Substitutions in an antibody Fv against a cupin domain protein

The target is a cupin type-1 domain-containing protein from Dothideomycetidae.

Target sequence: MAFKSTNLKERVDTVQEHWHPQHILTLNSSHSIKVASIKGDFVWHSHPDTDELFYCVSGGPFRIELCTSATSPQEAETKGPDETVNLRIGDVFCVPKAMQHRPMADVETGIMLIEKVGTVNTGERERDERTKDVPESAGK

Starting Fv, numbered sequentially along each chain: VH: QVQLVQSGAEVKKPGASVKVSCKAFGYTITSRSMHWVRQAPGQGLEWVGWIHPNKDITRYAQKFQGRVTMTRDTSISTAYMELSRLRSDDTAVYYCARTGAGMGNALASWGQGTMVTVSS VL: DIQMTQSPSSVSASVGDRVTIACQASQYIDYHLNWYQQRPGKAPQLLIYKATSLQSGVPSRFSGSGSGTDFTLTINSLQPEDFATYYCQQSNDILTTFGGGTKLEIK

Modelled complex:
């Protein structure tokens, strides 16, 4: 079929590993729309070249800690958050480029993300390698 | 060590069904997704379907919709693929394969394969 | 469905040669591209995941590169055990697809 919609919740339901965003659509050849399943605490990070939009699809609520005064993950870790944004189903929040942030979910949460294409090769891989919610083979 | 051990070769007539088992060792079967992939003689790899690690969710390639069922029995750490209304072009080696931790959806561990031969 | 096009379909090479195998996705898949090696009569084995990461135990003469839609597997200094069939696979979605394969034969 040439024209069909994508249901975000149905796509999230098939995501098997936490913190592994899946690309869904490219908007204007410049931005990637992705879905992910999240649980636990991520690491402090920032994206110097893209805003990062978060939307809560299912589960939740989840939160995004921000450290608006930090310029590095190490500084954010030391200072801790100075702002926290809570997202329940249907909420959207856009993390500005270069801002240190850390998404956190106490329960399994489905999200949609929007960010520039190409960001994926640095931030998302780093998140995958640094997440604390590691599958059953973590000790190997 | 992760190990996937599949049931033995099967010879079937057209119209029959086959159920291939895949017993998992070295991990908890509900912690990682299981995929099924087949390979006809001399041909490439063809995805058949997937079963969610711990939810009652499956997805199948379009050409197998209505003929394939994937299940698991966690009490014996075993996944199953059943293919019905067999035809000669279903002759293939059928593999189970699981995703690896931290590897996204890459298929890190594969069973040895089960040859299914469908002949009249 | 996302179509994966591998090229070449076969290549003849000698021990010690450098070989590259290309894989192109019909749409953007980020880095969700994996490479497998299959020796005759054996199950496939994962070589590279997430486009560039080597699986444990894979020799460093194997490397992967690319992102988006265009990907390459490179084998430096071919060894006798490298003569096999190689497959790429997109795994951005659980509805995954494989390339047609590249058979690497001894010259």
């Amino acid at each position: 079929m040439a024209f069909k919609s994508t249901n975000l919740k149905e796509r999230v339901d098939t995501v098997q590993e936490h913190w592994h965003p899946q690309h869904i659509l490219t908007l204007n050849s410049s931005h990637s729309i992705k879905v992910a399943s999240i649980k636990g605490d991520f690491v402090w990070h920032s994206h110097p070249d893209t805003d990062e939009l978060f939307y809560c699809v299912s589960g939740g609520p989840f939160r995004i800690e921000l450290c608006t005064s930090a310029t590095s993950p190490q500084e954010a870790e030391t200072k801790g958050p100075d702002e926290t944004v809570n997202l329940r189903i249907g909420d959207v929040f856009c993390v500005p480029k270069a801002m240190q942030h850390r998404p956190m979910a106490d329960v399994e949460t489905g999200i949609m993300l929007i960010e520039k294409v190409g960001t994926v090769n640095t931030g998302e891989r780093e998140r995958d390698e640094r997440t604390k919610d590691v599958p059953e083979s973590a000790g190997k | 060590q992760v190990q996937l051990v599949q049931s033995g070769a099967e010879v079937k007539k057209p119209g029959a069904s086959v159920k291939v088992s895949c017993k998992a060792f070295g991990y908890t079967i509900t912690s990682r997704s299981m995929h099924w992939v087949r390979q006809a003689p001399g041909q490439g790899l063809e995805w058949v379907g997937w079963i969610h690690p711990n939810k009652d969710i499956t997805r199948y390639a379009q050409k197998f919709q209505g003929r394939v069922t994937m299940t698991r029995d966690t009490s014996i750490s075993t996944a199953y693929m059943e293919l019905s209304r067999l035809r000669s072009d279903d002759t293939a080696v059928y593999y189970c394969a699981r995703t690896g931790a931290g590897m996204g959806n890459a298929l890190a561990s594969w069973g040895q394969g089960t040859m299914v031969t469908v002949s009249s | 469905d996302i179509q994966m096009t591998q090229s070449p379909s076969s290549v003849s090479a000698s021990v010690g040669d450098r070989v590259t195998i290309a894989c192109q996705a019909s749409q953007y898949i980020d880095y969700h591209l994996n490479w497998y090696q299959q020796r005759p009569g054996k199950a496939p084995q994962l070589l590279i995941y997430k486009a560039t990461s080597l699986q444990s135990g894979v020799p460093s003469r194997f490397s992967g590169s690319g992102s988006g839609t265009d990907f390459t597997l490179t084998i430096n200094s071919l060894q006798p055990e490298d003569f096999a069939t190689y497959y790429c696979q997109q795994s951005n979605d659980i509805l995954t697809t494989f390339g047609g394969g590249t058979k690497l034969e001894i010259k």

All structures and binding outcomes here are computed predictions, not measurements.

Trial 1 is VL D30→L + VL I94→L, and it ranks far lower than the starting parent sequence. In the parent, D30 in CDR-L1 forms a salt bridge with target K34, and I94 in CDR-L3 rests against target T14. The variant has no reliable pose, so its new contacts are unknown. Leucine cannot pair with a lysine's charge, which makes the lost bridge a plausible cause, but the two substitutions are not separated.

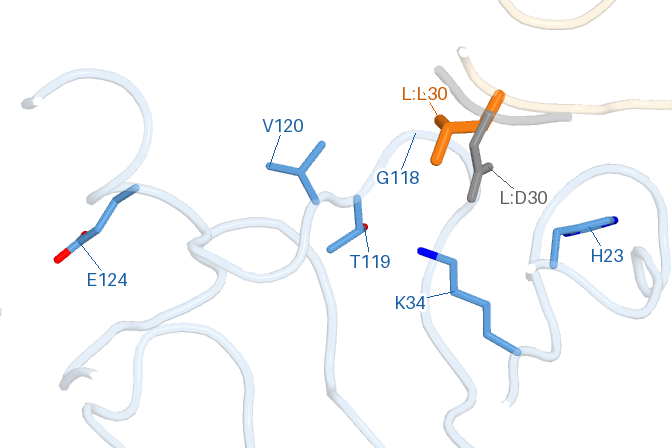
VL D30→L near target H23, K34 and E124, with the old side chain gray, the new one orange and target residues blue. The close-ups each come from a single predicted structure, whose polar contacts are dashed; some don't hold up in repeat predictions, and the text doesn't count them.

Trial 2, VH G104→R + VL Y28→R, is expected to hurt greatly. G104 in CDR-H3 only grazes target E17 and H20, whereas Y28 in CDR-L1 lies against target H23 and V117 and hydrogen-bonds to the target backbone at G118. The variant cannot be placed with confidence. Arginine may crowd the glycine's site, replace the aromatic ring poorly, or both.

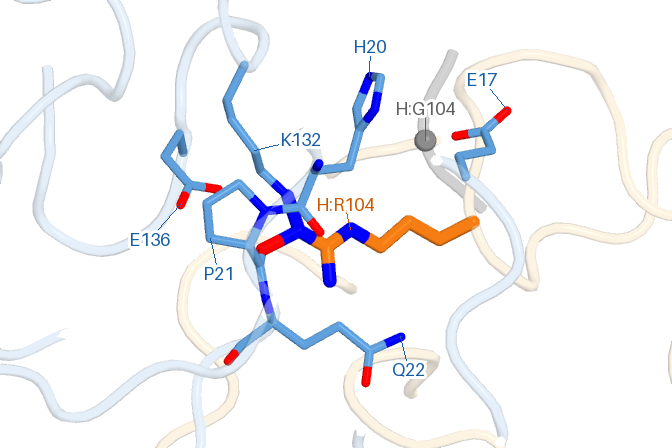
VH G104→R among target E17, H20, Q22 and E136.

Trial 3 makes VH A101→G + VL H32→N and ranks about level with the parent sequence, which is kept. A101 in CDR-H3 brushes target E17, and glycine adds only faint contact with target V134 and E136. In CDR-L1, H32 hydrogen-bonds to the backbone of target P21, while asparagine finds no lasting partner. The pose shifts, and VH R32 loses its salt bridge to target E17. Neither lost bond appears essential.

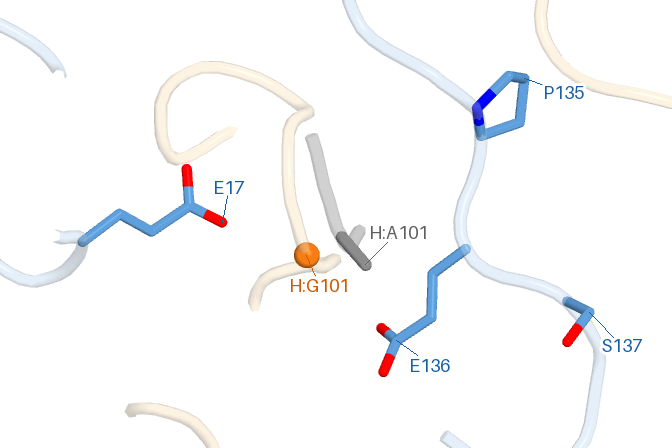
VH A101→G beside target E17, P135 and E136.

Trial 4, VL Y31→N + VL H32→N, leaves the ranking essentially unchanged and is not carried forward. VL position 31 gives up marginal contact with target N121 and E124, and VL position 32 trades its bond to target P21 for a light touch on target Q22. In the shifted pose, VL K50 gains a salt bridge with target D133, which may offset these losses.

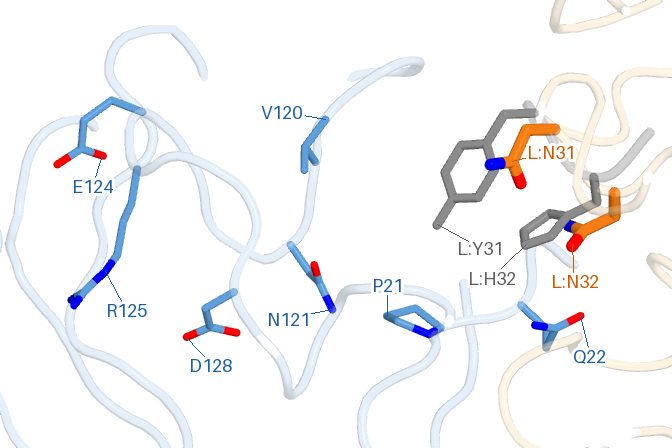
VL Y31→N + VL H32→N near target P21, Q22, N121 and E124.

Trial 5 is VL Y31→F alone, expected neither to help nor to hurt. The tyrosine skims target N121 and E124; without its hydroxyl, the ring makes no consistent contact and the pose moves. The hydroxyl seems to contribute little in this parent sequence, which stays in place.

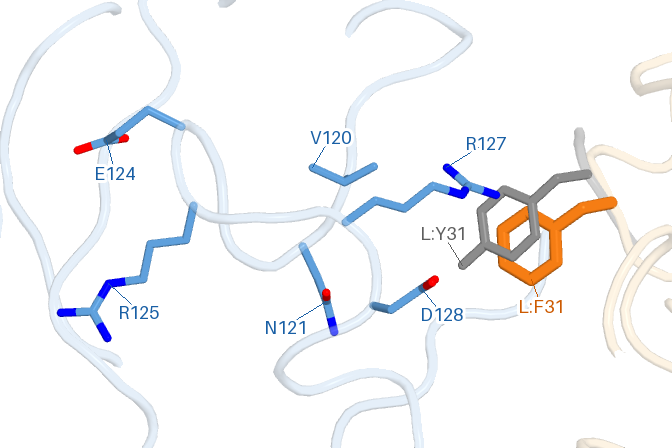
VL Y31→F with target N121, E124 and D128.

Trial 6, VL Y31→N alone, also ranks about the same and is set aside. Asparagine loses the tyrosine's slight contacts, while a change in pose brings VH A101 against target E136, with a hydrogen bond from the alanine's backbone. Even the ring at VL position 31 therefore looks dispensable at this stage.

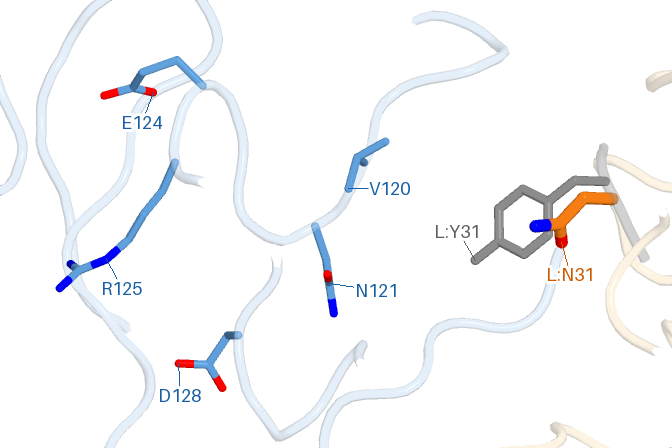
VL Y31→N with target N121, E124 and R125.

Trial 7 combines VH Y27→H + VH W50→K and ranks much lower. Y27 in CDR-H1 has no stable contact with the target, but W50 in CDR-H2 packs against target T14. No dependable pose emerges for the variant. Exchanging a broad aromatic surface for a flexible, charged chain could undo the packing around the threonine, although an effect of VH H27 on loop shape cannot be excluded.

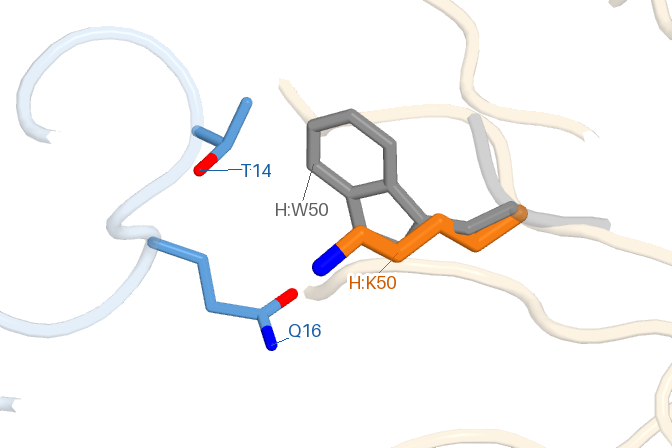
VH W50→K laid onto the parent's pose, beside target T14 and Q16.

Trial 8, VL Y31→W + VL N92→D, is expected to hurt badly. VL Y31 is peripheral, while N92 in CDR-L3 sits against target Q22 and H23 and hydrogen-bonds to the latter's backbone. The variant's placement is uncertain. Aspartate has nearly the shape of asparagine but adds a charge and lacks the amide's hydrogen-bond donor, which may matter beside a backbone. The bulky tryptophan could also contribute.

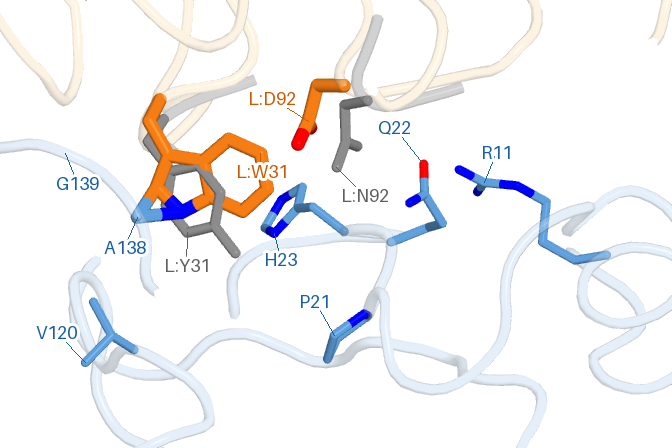
VL Y31→W + VL N92→D near target R11, Q22, H23 and V120.

Trial 9 introduces VL D30→I + VL D93→T, and the design ranks far below the parent sequence. The parent's salt bridges run from VL D30 to target K34 and from VL D93 to target R11. Neither neutral replacement can form such a pair, and no trustworthy pose is found. Together with trial 1, this suggests that an acid facing target K34 is useful, though neither trial changes it alone.

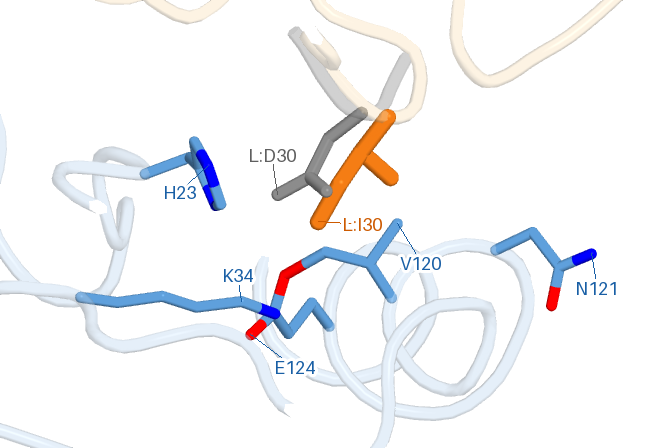
VL D30→I superimposed on the parent's pose, near target H23, K34 and V120.

Trial 10 is VL N92→P, which ranks far lower. The asparagine's contacts with target Q22 and H23 give way to a complex too uncertain to interpret. Proline has no side-chain amide for bonding to the target backbone, and its ring restricts the loop's conformation. Either could explain the drop, but this substitution establishes that the prediction is sensitive to VL position 92 by itself.

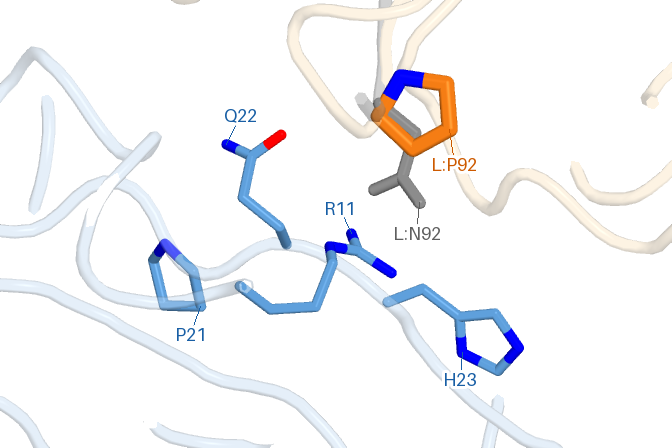
VL N92→P laid onto the parent's pose, with target R11, P21, Q22 and H23.

Trial 11, VH G102→Y + VL Y28→H, comes out about even, so the parent sequence stands. In CDR-H3, tyrosine keeps the glycine's backbone hydrogen bond to target E17 and adds packing against target E17, H20, R127, D128 and T131. With the pose shifted, VL H28 bonds through its backbone to target H23 but loses the old ring's packing and its bond to target G118. A gain and a loss may cancel, or neither may matter much.

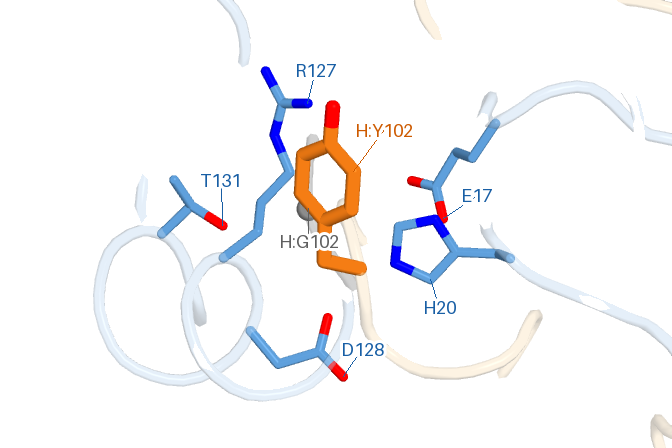
VH G102→Y among target E17, H20, R127, D128 and T131.

Trial 12 is VH S31→A + VH G102→L; it is expected to make little difference and is not retained. The pose adjusts, and position 31 in CDR-H1 goes from grazing target E136 to bonding through its backbone with target Q16. VH L102 preserves the hydrogen bond to target E17. That bond uses the binder's main chain, which probably explains why glycine, tyrosine and leucine all support it.

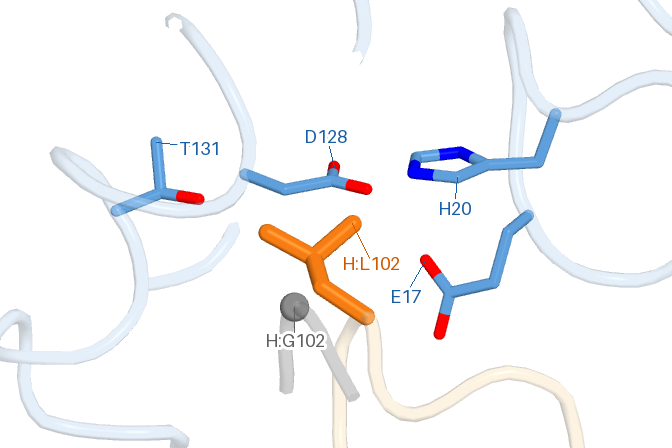
VH G102→L near target E17, H20, D128 and T131.

Trial 13, VL N92→M, is expected to hurt severely. Methionine offers flexible, nonpolar bulk but cannot reproduce the amide's bond to the backbone of target H23, and the variant has no credible pose. Aspartate, proline and methionine all lack a side-chain hydrogen-bond donor, so a need for a compact, neutral donor would fit every replacement tried here.

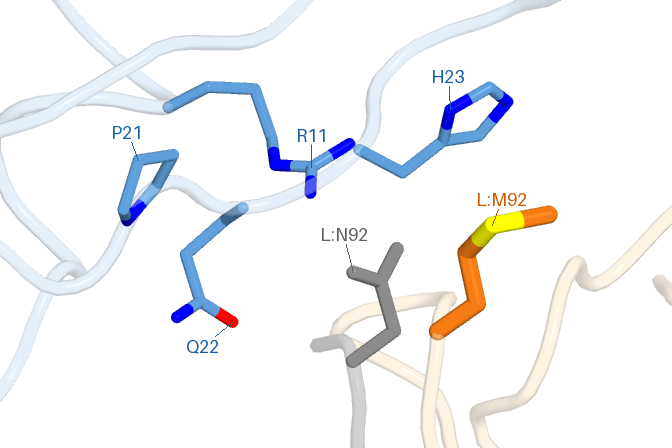
VL N92→M beside target R11, P21, Q22 and H23.

Trial 14 makes VH T99→I + VL I94→W, ranks higher and becomes the parent sequence. In CDR-H3, T99 scarcely reaches target Q16, whereas isoleucine packs against it. VL W94 meets target T14, as the isoleucine did, with a larger, flatter side chain. As the pose shifts, VH H35 gains a hydrogen bond to target Q16, VH W50 settles against the same residue, and VH K55 bonds to the backbone of target D13. VH R32 loses its bridge to target E17, and VH R59 leaves target T14. A closer fit around target Q16 may outweigh these losses, but neither substitution can be credited alone.

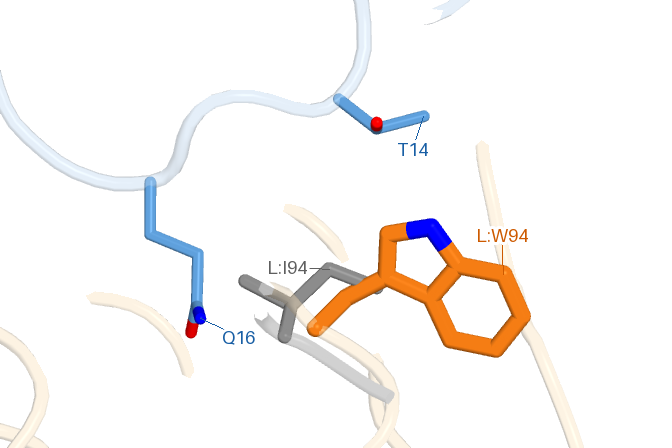
VL I94→W next to target T14 and Q16.

Trial 15, VH N105→H, is expected to help and is carried forward. In the current parent sequence, this CDR-H3 asparagine simply rests on target Q16. Histidine spreads across target V15, Q16, H20 and Q22 and hydrogen-bonds to the backbone of target Q16. Its ring combines a flat packing surface with polar nitrogens, which probably suits this largely polar patch. The pose moves again: VH Y27 meets target E136, VH R59 returns to target T14, and the backbone of VH G104 bonds to target E17, while VH K55 loses its bond to target D13.

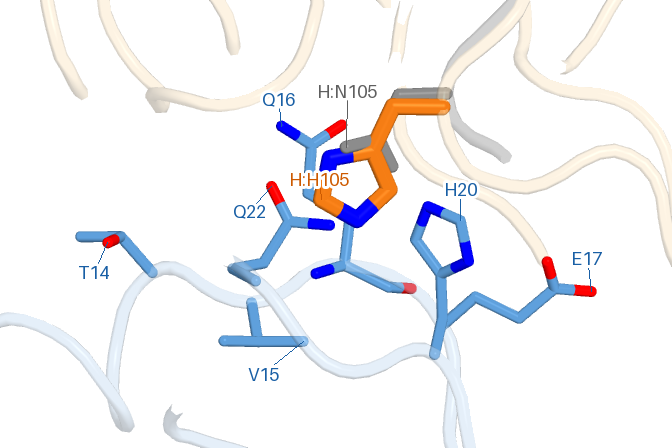
VH N105→H among target V15, Q16, H20 and Q22.

Trial 16 is VH P53→A + VH M103→R, which ranks higher, and both substitutions join the parent sequence. Position 53 in CDR-H2 has no persistent target contact in either parent or variant. In CDR-H3, M103 brushes target E17, and arginine makes similarly faint contact with target E17, K132 and E136. VH Y27 loses its packing on target E136, and VH S33 its hydrogen bond to target Q16. These contacts do not explain the gain; attraction between arginine and the nearby glutamates, or a less constrained CDR-H2, is only a possibility.

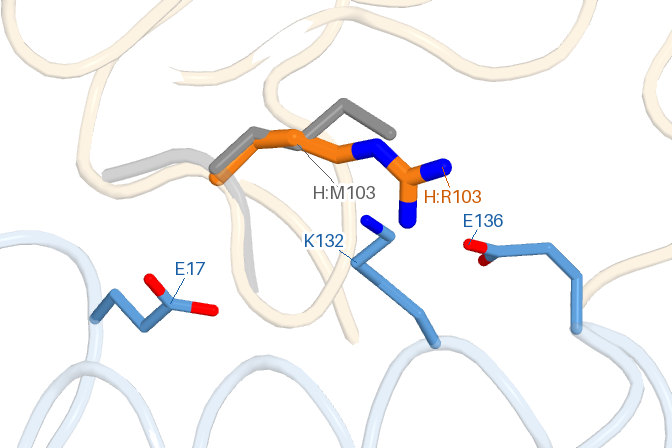
VH M103→R near target E17, K132 and E136.

Trial 17, VH S33→R, ranks lower and is dropped. The CDR-H1 serine lies against target Q16, and arginine keeps that contact while adding a hydrogen bond to the backbone of target T14. New bonds also link the backbone of VH A53 to target Q16, and VH H105 to the backbone of target E17. However, target Q16 loses its bond with VH H35 and its packing with VH W50, and VH G104 loses its bond to target E17. The long side chain seems to disturb an arrangement worth more than the bonds it brings.

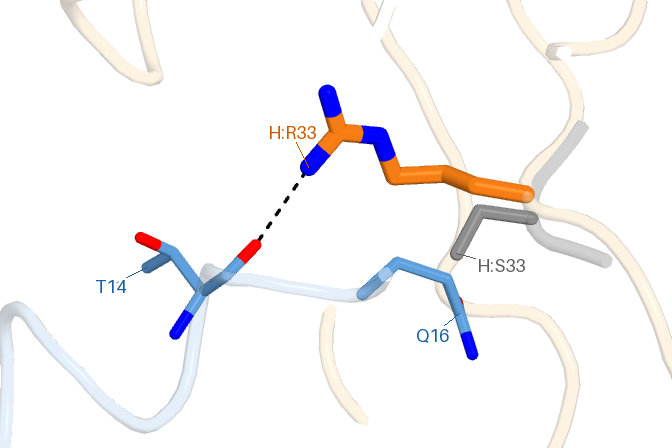
VH S33→R beside target T14 and Q16.

The best design is the one from trial 16, which ranks far higher than the start and has a confidently predicted interface. It carries VH P53→A + VH T99→I + VH M103→R + VH N105→H + VL I94→W.

Final sequence: VH: QVQLVQSGAEVKKPGASVKVSCKAFGYTITSRSMHWVRQAPGQGLEWVGWIHANKDITRYAQKFQGRVTMTRDTSISTAYMELSRLRSDDTAVYYCARIGAGRGHALASWGQGTMVTVSS VL: DIQMTQSPSSVSASVGDRVTIACQASQYIDYHLNWYQQRPGKAPQLLIYKATSLQSGVPSRFSGSGSGTDFTLTINSLQPEDFATYYCQQSNDWLTTFGGGTKLEIK

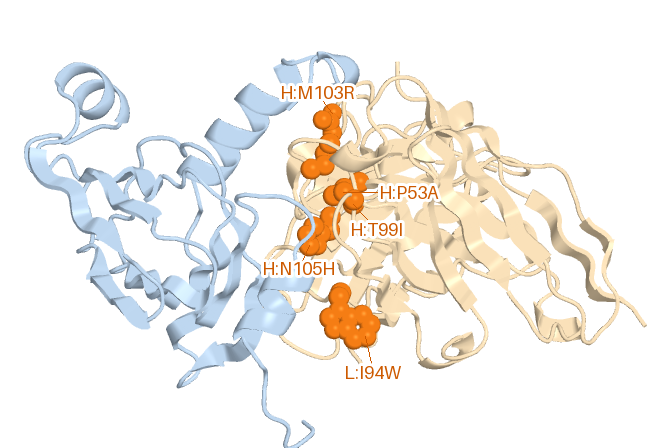
The whole final complex, with the target pale blue, the binder pale orange and side chains that differ from the start as orange spheres.

The predictions favor a binder that fits closely around the target stretch from T14 to H23, especially Q16. That glutamine is surrounded by a small residue at VH S33, a hydrogen-bonding partner at VH H35, packing surfaces at VH W50 and I99, and a polar ring at VH H105, the only substitution expected to help when tested alone. Target T14 takes large side chains at VH W50, VH R59 and VL W94, while target E17 is held by the backbone of VH G102 and G104. At target H23, the favored partners are a neutral amide at VL N92 and, less certainly, an aromatic ring at VL position 28.

Around this center, the modelled interface pairs opposite charges: VL D30 with target K34, VL K50 with target E124 and D128, VH K55 with target E108, and VH R98 with target E136. VL positions 31 and 32 and VH positions 101 and 102 accept some variation with little predicted effect. The predictions argue against replacing VL N92 or putting arginine at VH position 33. On the weaker evidence of paired substitutions, they also disfavor a hydrophobic residue in place of VL D30, lysine in place of VH W50, and arginines at VH position 104 and VL position 28 together.